# Reshaping a nanobody against DinB

The starting design is a 112-residue nanobody modelled against the damage-inducible protein DinB from Thalassospira. All structures and outcomes here come from computation, and none has been checked by experiment.

Target sequence: MNAAYFQMLARYNQWANNHVLAACQTLEQVDLDAPREAFFPSITKTLNHLLVADTLWVARLRGEVLNRALDDVPWPLFEDYKAARLACDQDLIALVDGLSDADLSKTIAYKTVAGTPYETSCHIILGHVFNHQTHHRGQVHSQLMSAGCPSLEIDLIYYALAQGYLK

Starting nanobody: EVQLVESGGGLVQAGGSLRLSCVASGILKNRIIMAWYRQPPGNERDWVATILNDKTRSADSVKGRFTVSRDNAKNTLYLQMNSLEPEDTATYYCWDTWSDIWGQGTLVTVSS

Predicted complex (target, then binder):
Amino acid sequence: MNAAYFQMLARYNQWANNHVLAACQTLEQVDLDAPREAFFPSITKTLNHLLVADTLWVARLRGEVLNRALDDVPWPLFEDYKAARLACDQDLIALVDGLSDADLSKTIAYKTVAGTPYETSCHIILGHVFNHQTHHRGQVHSQLMSAGCPSLEIDLIYYALAQGYLK
Amino acid sequence: EVQLVESGGGLVQAGGSLRLSCVASGILKNRIIMAWYRQPPGNERDWVATILNDKTRSADSVKGRFTVSRDNAKNTLYLQMNSLEPEDTATYYCWDTWSDIWGQGTLVTVSS
Repeated sequence: MNAAYFQMLARYNQWANNHVLAACQTLEQVDLDAPREAFFPSITKTLNHLLVADTLWVARLRGEVLNRALDDVPWPLFEDYKAARLACDQDLIALVDGLSDADLSKTIAYKTVAGTPYETSCHIILGHVFNHQTHHRGQVHSQLMSAGCPSLEIDLIYYALAQGYLK
Repeated sequence: EVQLVESGGGLVQAGGSLRLSCVASGILKNRIIMAWYRQPPGNERDWVATILNDKTRSADSVKGRFTVSRDNAKNTLYLQMNSLEPEDTATYYCWDTWSDIWGQGTLVTVSS
């Protein structure tokens, strides 16, 4: 995998998150917070987990330490979450755009929240970030449908169509 | 190429009404979610209203005064703005999630 592929994934991630955020915008806060039979108990908690995880990985890629629990809900109100999600997606694009193919093979040293040290290659971290986003975004999509939203067409292939790569 | 063109802005006295239009052209299929945003002078863009199929929601600051709707036959998104206040003065933009493009904006000025 090369830098150009991760640049595309970062932009797809932003595009897909914009769709999810716009759908969430049509719901009241009480619906976003409503308990649901799902892996995370609400849309709000699923969204917060995604962004908390992303902020931790961005910090690690930059050699920074960020102390935040994985189950924290730092953005309990949707408008605060939306602003933070949009900012993080721009930050991910900028971070990835600054990487060369050589940078992708370099190892990043970090510690887990529990303090366990790891060294992991940059491309594995990026692969995890976008895979983790897709995994939980699918859960949010299901919760949105349970909340009465129509299905969203946010698969990667639809991004390719929207960008004019497919005929 | 999708293009969005807003119109209907202008100068209006407080208490008045305007109807904004956003005409879309180009690839128009699967336009599930569209929104109105506004940018007051010297400020950032603020969300105004979103339409998802037939489901609509407006920001609390305009709730009950502004209504978003669309006419799929005309590929047009509307914002009906009633009981306008000077604080509604802004450039109004429409946004299409599918293409992720914005219109050029239409200026609304509400005088006291």

Numbering runs sequentially along each chain, without an antibody scheme. The nanobody's CDR3 lies against the target's helical residues W15, N18, H19, Y158, L161 and A162. CDR2 covers target A23 through E28 at a helix end, along with loop residues C149 and P150. CDR1 reaches target A22, A23 and E153, and the framework meets Q25, E28 and K82. Each design is compared with its parent, the best design up to that point.

## R57Y

What does R57Y do in CDR2? It is predicted to destabilize the complex severely. The binder's arginine hydrogen-bonds to the backbone of target Q25 and L27 and forms a salt bridge with E28. The tyrosine design cannot be placed reliably, perhaps because a rigid ring fits poorly at this helix end.

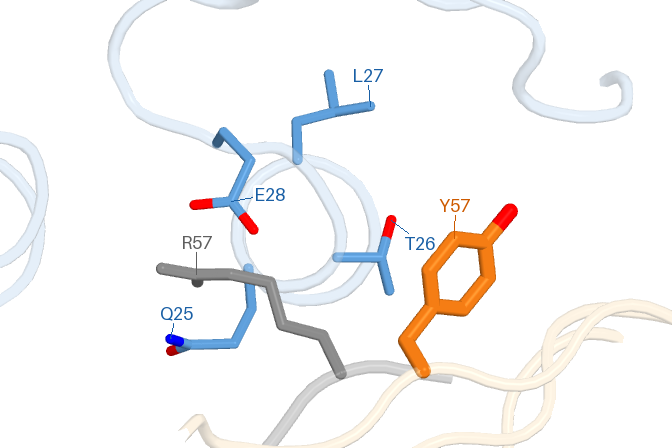
R57Y beside target Q25, T26, L27 and E28, with the old side chain gray, the new one orange and target residues blue. In every panel, a dashed line is a polar contact in that particular model; the discussion ignores those that don't recur across predictions.

## L52T

How does L52T fare in CDR2? It is expected to hurt badly. The binder's leucine bridges target A23 and T26 on the helix and C149 and P150 on the loop. With threonine, no dependable binding mode emerges; branching next to the backbone may be awkward here.

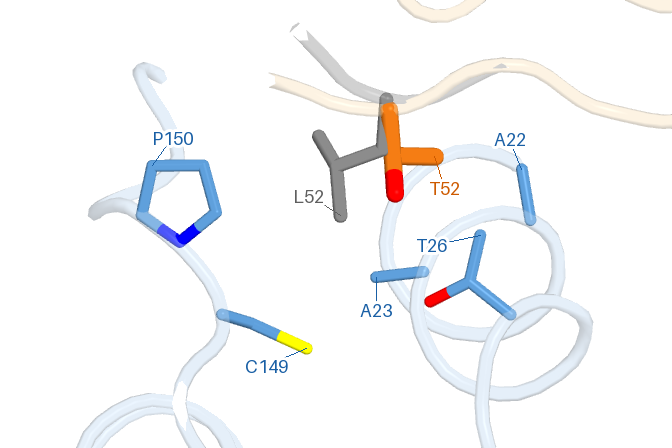
L52T, overlaid on the parent's pose, near target A23, T26, C149 and P150.

## W98Q and D100Y

What follows from W98Q and D100Y in CDR3? The design is predicted to bind far worse. Binder W98 rests against target Y158, L161 and A162 and makes a backbone hydrogen bond to W15, while D100 only grazes W15 and N18. The new pose is uncertain. Putting polar glutamine on a hydrophobic patch is a plausible cause, but D100Y may contribute.

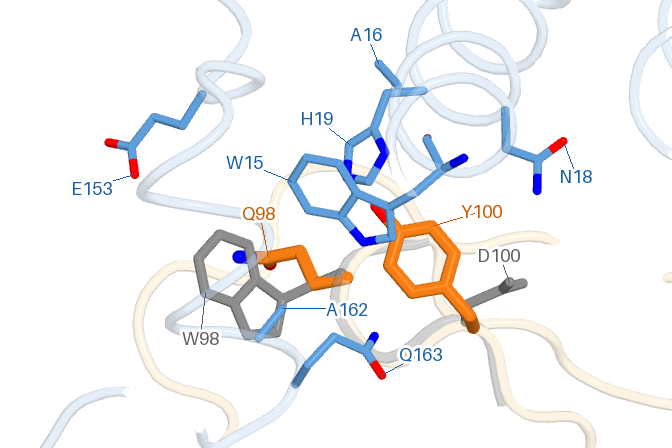
W98Q and D100Y, overlaid on the parent's pose, near target W15, N18, H19 and A162.

## R57G

And R57G in CDR2? It is expected to enhance affinity, and this design becomes the parent. Glycine gives up arginine's hydrogen bonds and salt bridge, merely brushing target Q25 and T26. Binder L52 trades target T26 for L152, while binder T50 gains A22 and K55 gains L27. Removing bulk may let CDR2 settle more favorably, which tyrosine would not allow.

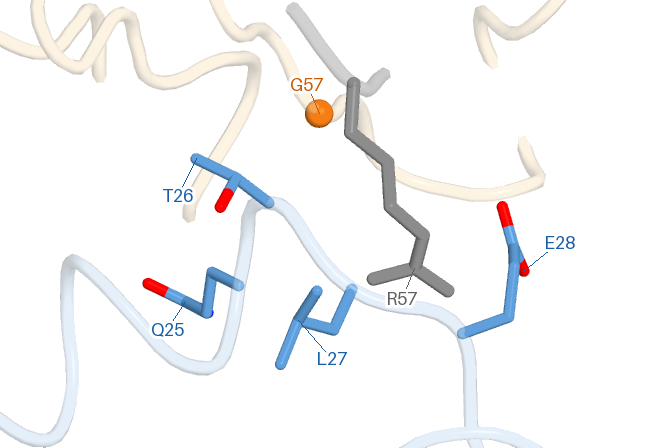
R57G beside target Q25, T26, L27 and E28.

## K29Y, I32L and W98F

What if K29Y and I32L in CDR1 accompany W98F in CDR3? Together they are predicted to stabilize the complex and are carried forward. Binder Y29 reaches target L161, whereas lysine had no lasting partner. L32 keeps isoleucine's contact with target L152, and F98 preserves those with W15, Y158 and A162. Binder T97 loses a hydrogen bond to target H19. The added hydrophobic contact may help, though no substitution can be credited alone.

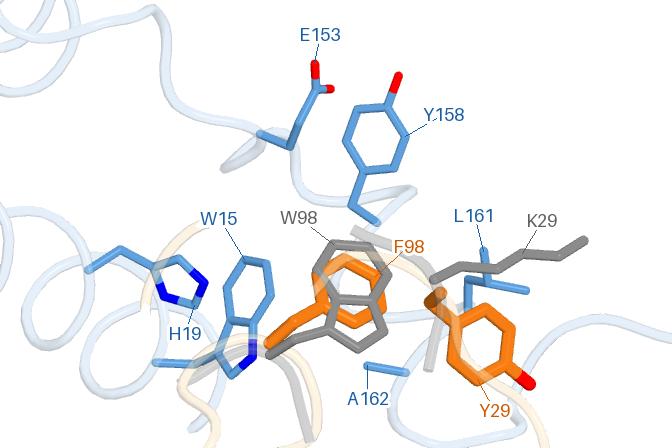
W98F and K29Y with target W15, Y158, L161 and A162.

## Y29I and T97Q

How do Y29I in CDR1 and T97Q in CDR3 compare? They are expected to reduce affinity sharply. In the parent, binder Y29 touches target L161 and T97 touches H19. This design has no trustworthy pose, so it is unclear whether isoleucine falls short, glutamine crowds the helix, or both.

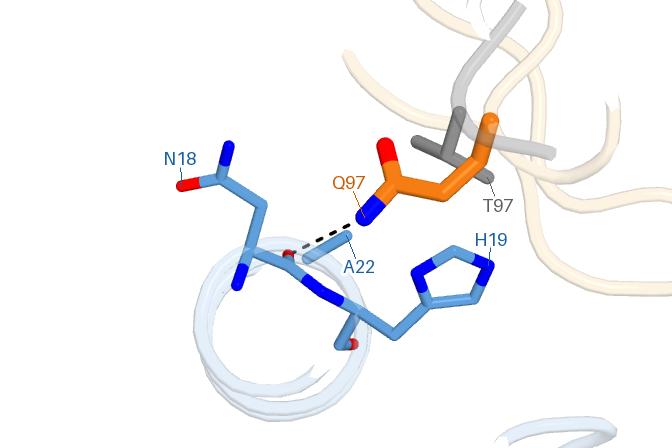
T97Q near target N18, H19 and A22.

## L52N and T97V

What comes of L52N in CDR2 with T97V in CDR3? The pair is predicted to be helpful and yields the new parent. Valine, a nonpolar match for threonine's shape, keeps target H19 and adds N18. Asparagine retains P150 but gives up leucine's contacts with A23, C149 and L152, and binder I33 loosens from target H19 and A22. With so much lost, the contacts do not readily explain the gain.

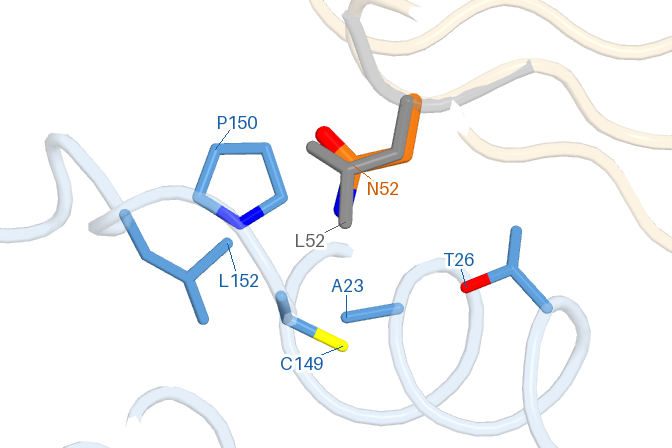
L52N near target A23, C149, P150 and L152.

## T50D, S58F and F98L

What about T50D and S58F in CDR2, plus F98L in CDR3? This design is predicted to bind much worse, and its placement is unresolved. In the parent, binder T50 sits against target A22 and T26, S58 skims Q25, and F98 lies on W15, Y158 and A162. A buried charge, added bulk or the missing ring could each be responsible.

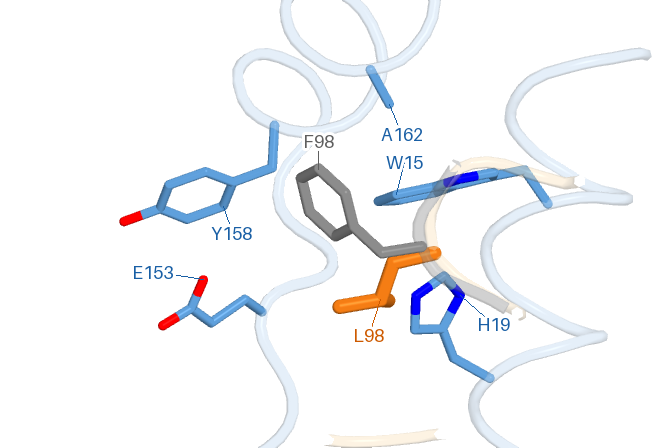
F98L, overlaid on the parent's pose, near target W15, Y158 and A162.

## S99Y

What does S99Y do in CDR3? It is predicted to be harmless but no improvement, so the parent stays. Serine has no persistent partner; tyrosine touches target A162, and binder F98 gains L161. These additions may be too peripheral to matter.

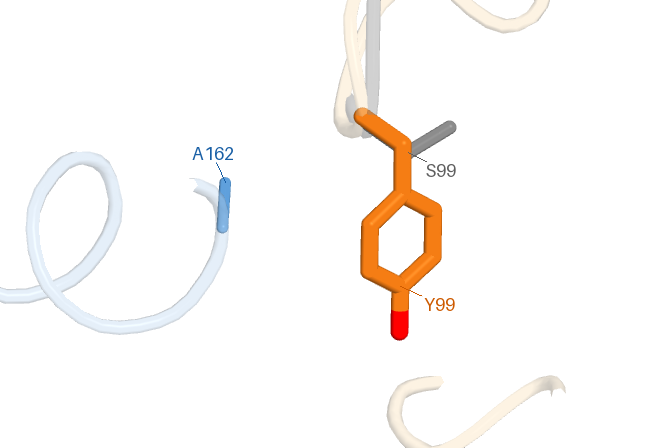
S99Y beside target A162.

## N53G, K55R and S99Y

What if N53G and K55R in CDR2 join S99Y? Affinity is expected to stay about the same, and the parent is kept. Glycine nearly lets go of target P150. Arginine hydrogen-bonds to the target's T26 backbone but loses lysine's contacts with L27 and G148. Binder Y99 meets target A162, F98 gains L161, and Y29 gains a hydrogen bond to E153. Gains and losses may cancel.

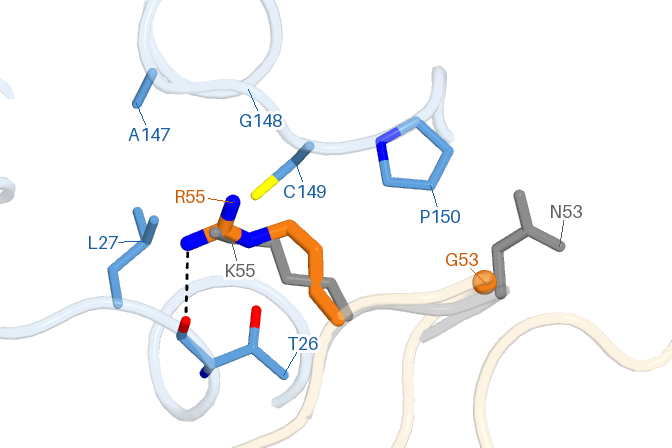
K55R and N53G with target T26, L27, G148, C149 and P150.

## F98L and S99A

How do F98L and S99A fare in CDR3? They are predicted to destabilize the complex greatly. Leucine holds on to target W15 but loses Y158 and A162, while alanine, like serine, finds no stable partner. Binder Y29 also loses target L161, and K55 loses L27. Leucine probably cannot span the patch as a ring does, although it is never tried alone.

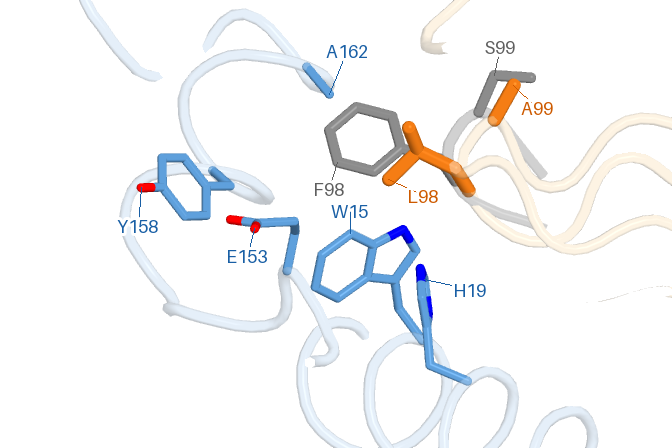
F98L and S99A near target W15, Y158 and A162.

## K55R

What does K55R do by itself? The design is predicted to bind about as well as the parent, which remains. Binder K55 lies along target T26, L27, G148 and C149. Arginine keeps G148 and C149 and hydrogen-bonds to the T26 backbone, but leaves L27. Either long, basic side chain seems to suit this spot.

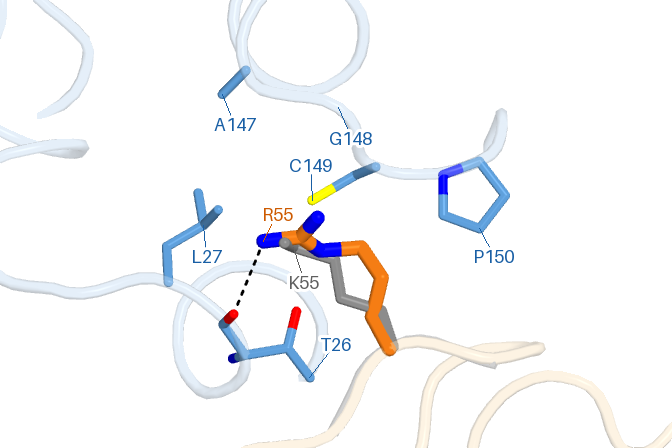
K55R beside target T26, L27, G148 and C149.

## K55R and S99Y

And K55R with S99Y? The pair is expected neither to help nor to hurt, and is not carried forward. Arginine again gains the T26 backbone bond and drops L27, while tyrosine reaches target A162. Binder Y29 hydrogen-bonds to target E153, and I33 regains A22. Extra contacts do not guarantee better predicted binding.

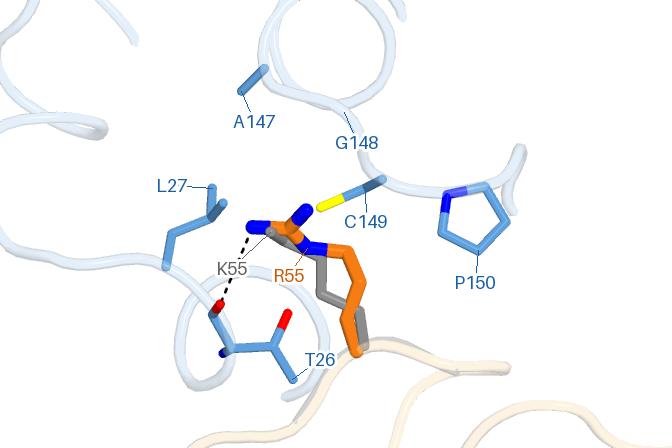
K55R with target T26, L27, G148 and C149.

## I33V, T50N and G57H

What follows from I33V in CDR1 with T50N and G57H in CDR2? They are predicted to be very harmful. In the parent, binder T50 contacts target A22 and T26, while I33 and G57 touch the target only lightly. The new pose is unreliable. Histidine restores a ring at 57, recalling R57Y, but the other substitutions may share the blame.

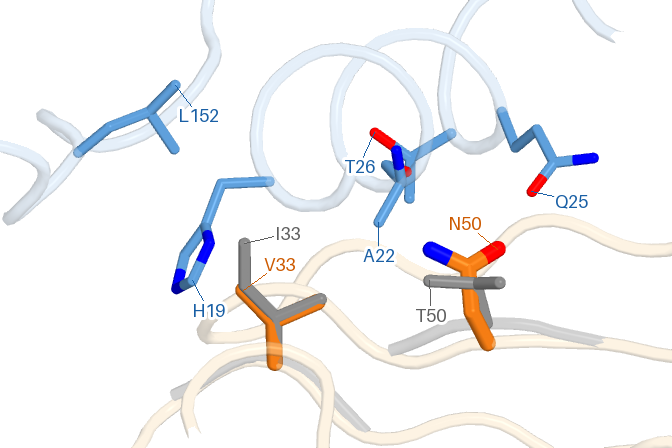
T50N and I33V, overlaid on the parent's pose, near target H19, A22, T26 and L152.

## W95F

What does W95F do in CDR3? It is expected to reduce affinity. The binder's tryptophan leans on target N18, whereas phenylalanine makes no sustained contact, and binder V97 loses N18 too. The larger ring system seems necessary to reach this helix.

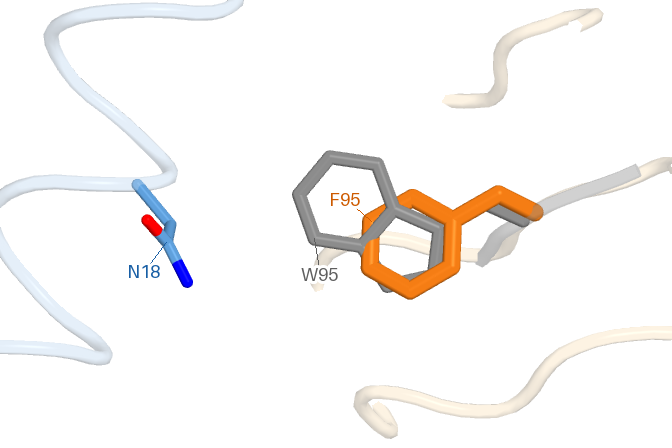
W95F beside target N18.

## N52T, K55T and F98T

How do N52T and K55T in CDR2 fare with F98T in CDR3? They are expected to hurt greatly, leaving no credible pose. The parent's N52 contacts target P150, K55 spans T26 to C149 across the helix end and loop, and F98 covers W15, Y158 and A162. Threonine may be too short at 55 and 98 and was already unfavorable at 52, but these effects cannot be separated.

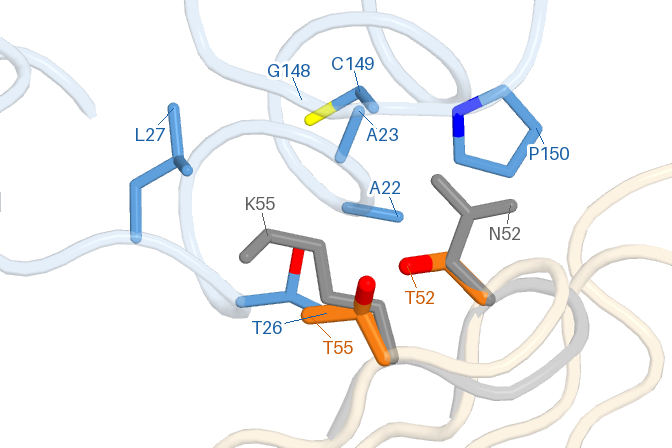
K55T and N52T, overlaid on the parent's pose, near target T26, L27, C149 and P150.

## What the target wants

The best design carries K29Y, I32L, L52N, R57G, T97V and W98F. It is predicted to bind far better than the start, with a confidently modelled interface.

Final nanobody: EVQLVESGGGLVQAGGSLRLSCVASGILYNRLIMAWYRQPPGNERDWVATINNDKTGSADSVKGRFTVSRDNAKNTLYLQMNSLEPEDTATYYCWDVFSDIWGQGTLVTVSS

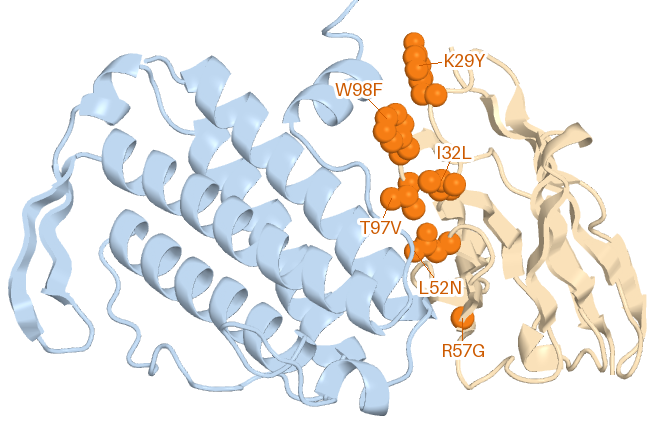
The whole final complex, with the target pale blue, the binder pale orange and side chains that differ from the start as orange spheres.

The predictions favor an aromatic residue at binder 98 over target W15, Y158 and A162, and tryptophan at 95 against N18. Binder V97 against target N18 and H19, Y29 against L161 and N52 against P150 are also favored, though each arrived in combination. In CDR2, the predictions favor glycine at 57, lysine or arginine at 55, and keeping T50 against target A22 and T26. Binder N30, Y37, W47 and K63, never varied, hold target E153, K82, Q25 and E28 respectively. Positions 53 and 99 appear more tolerant.

The substitutions predicted to be harmful on their own are tyrosine at 57, threonine at 52 and phenylalanine at 95. Nonaromatic residues at 98, and aspartate or asparagine at 50, also look best avoided, though that evidence comes only from combined substitutions.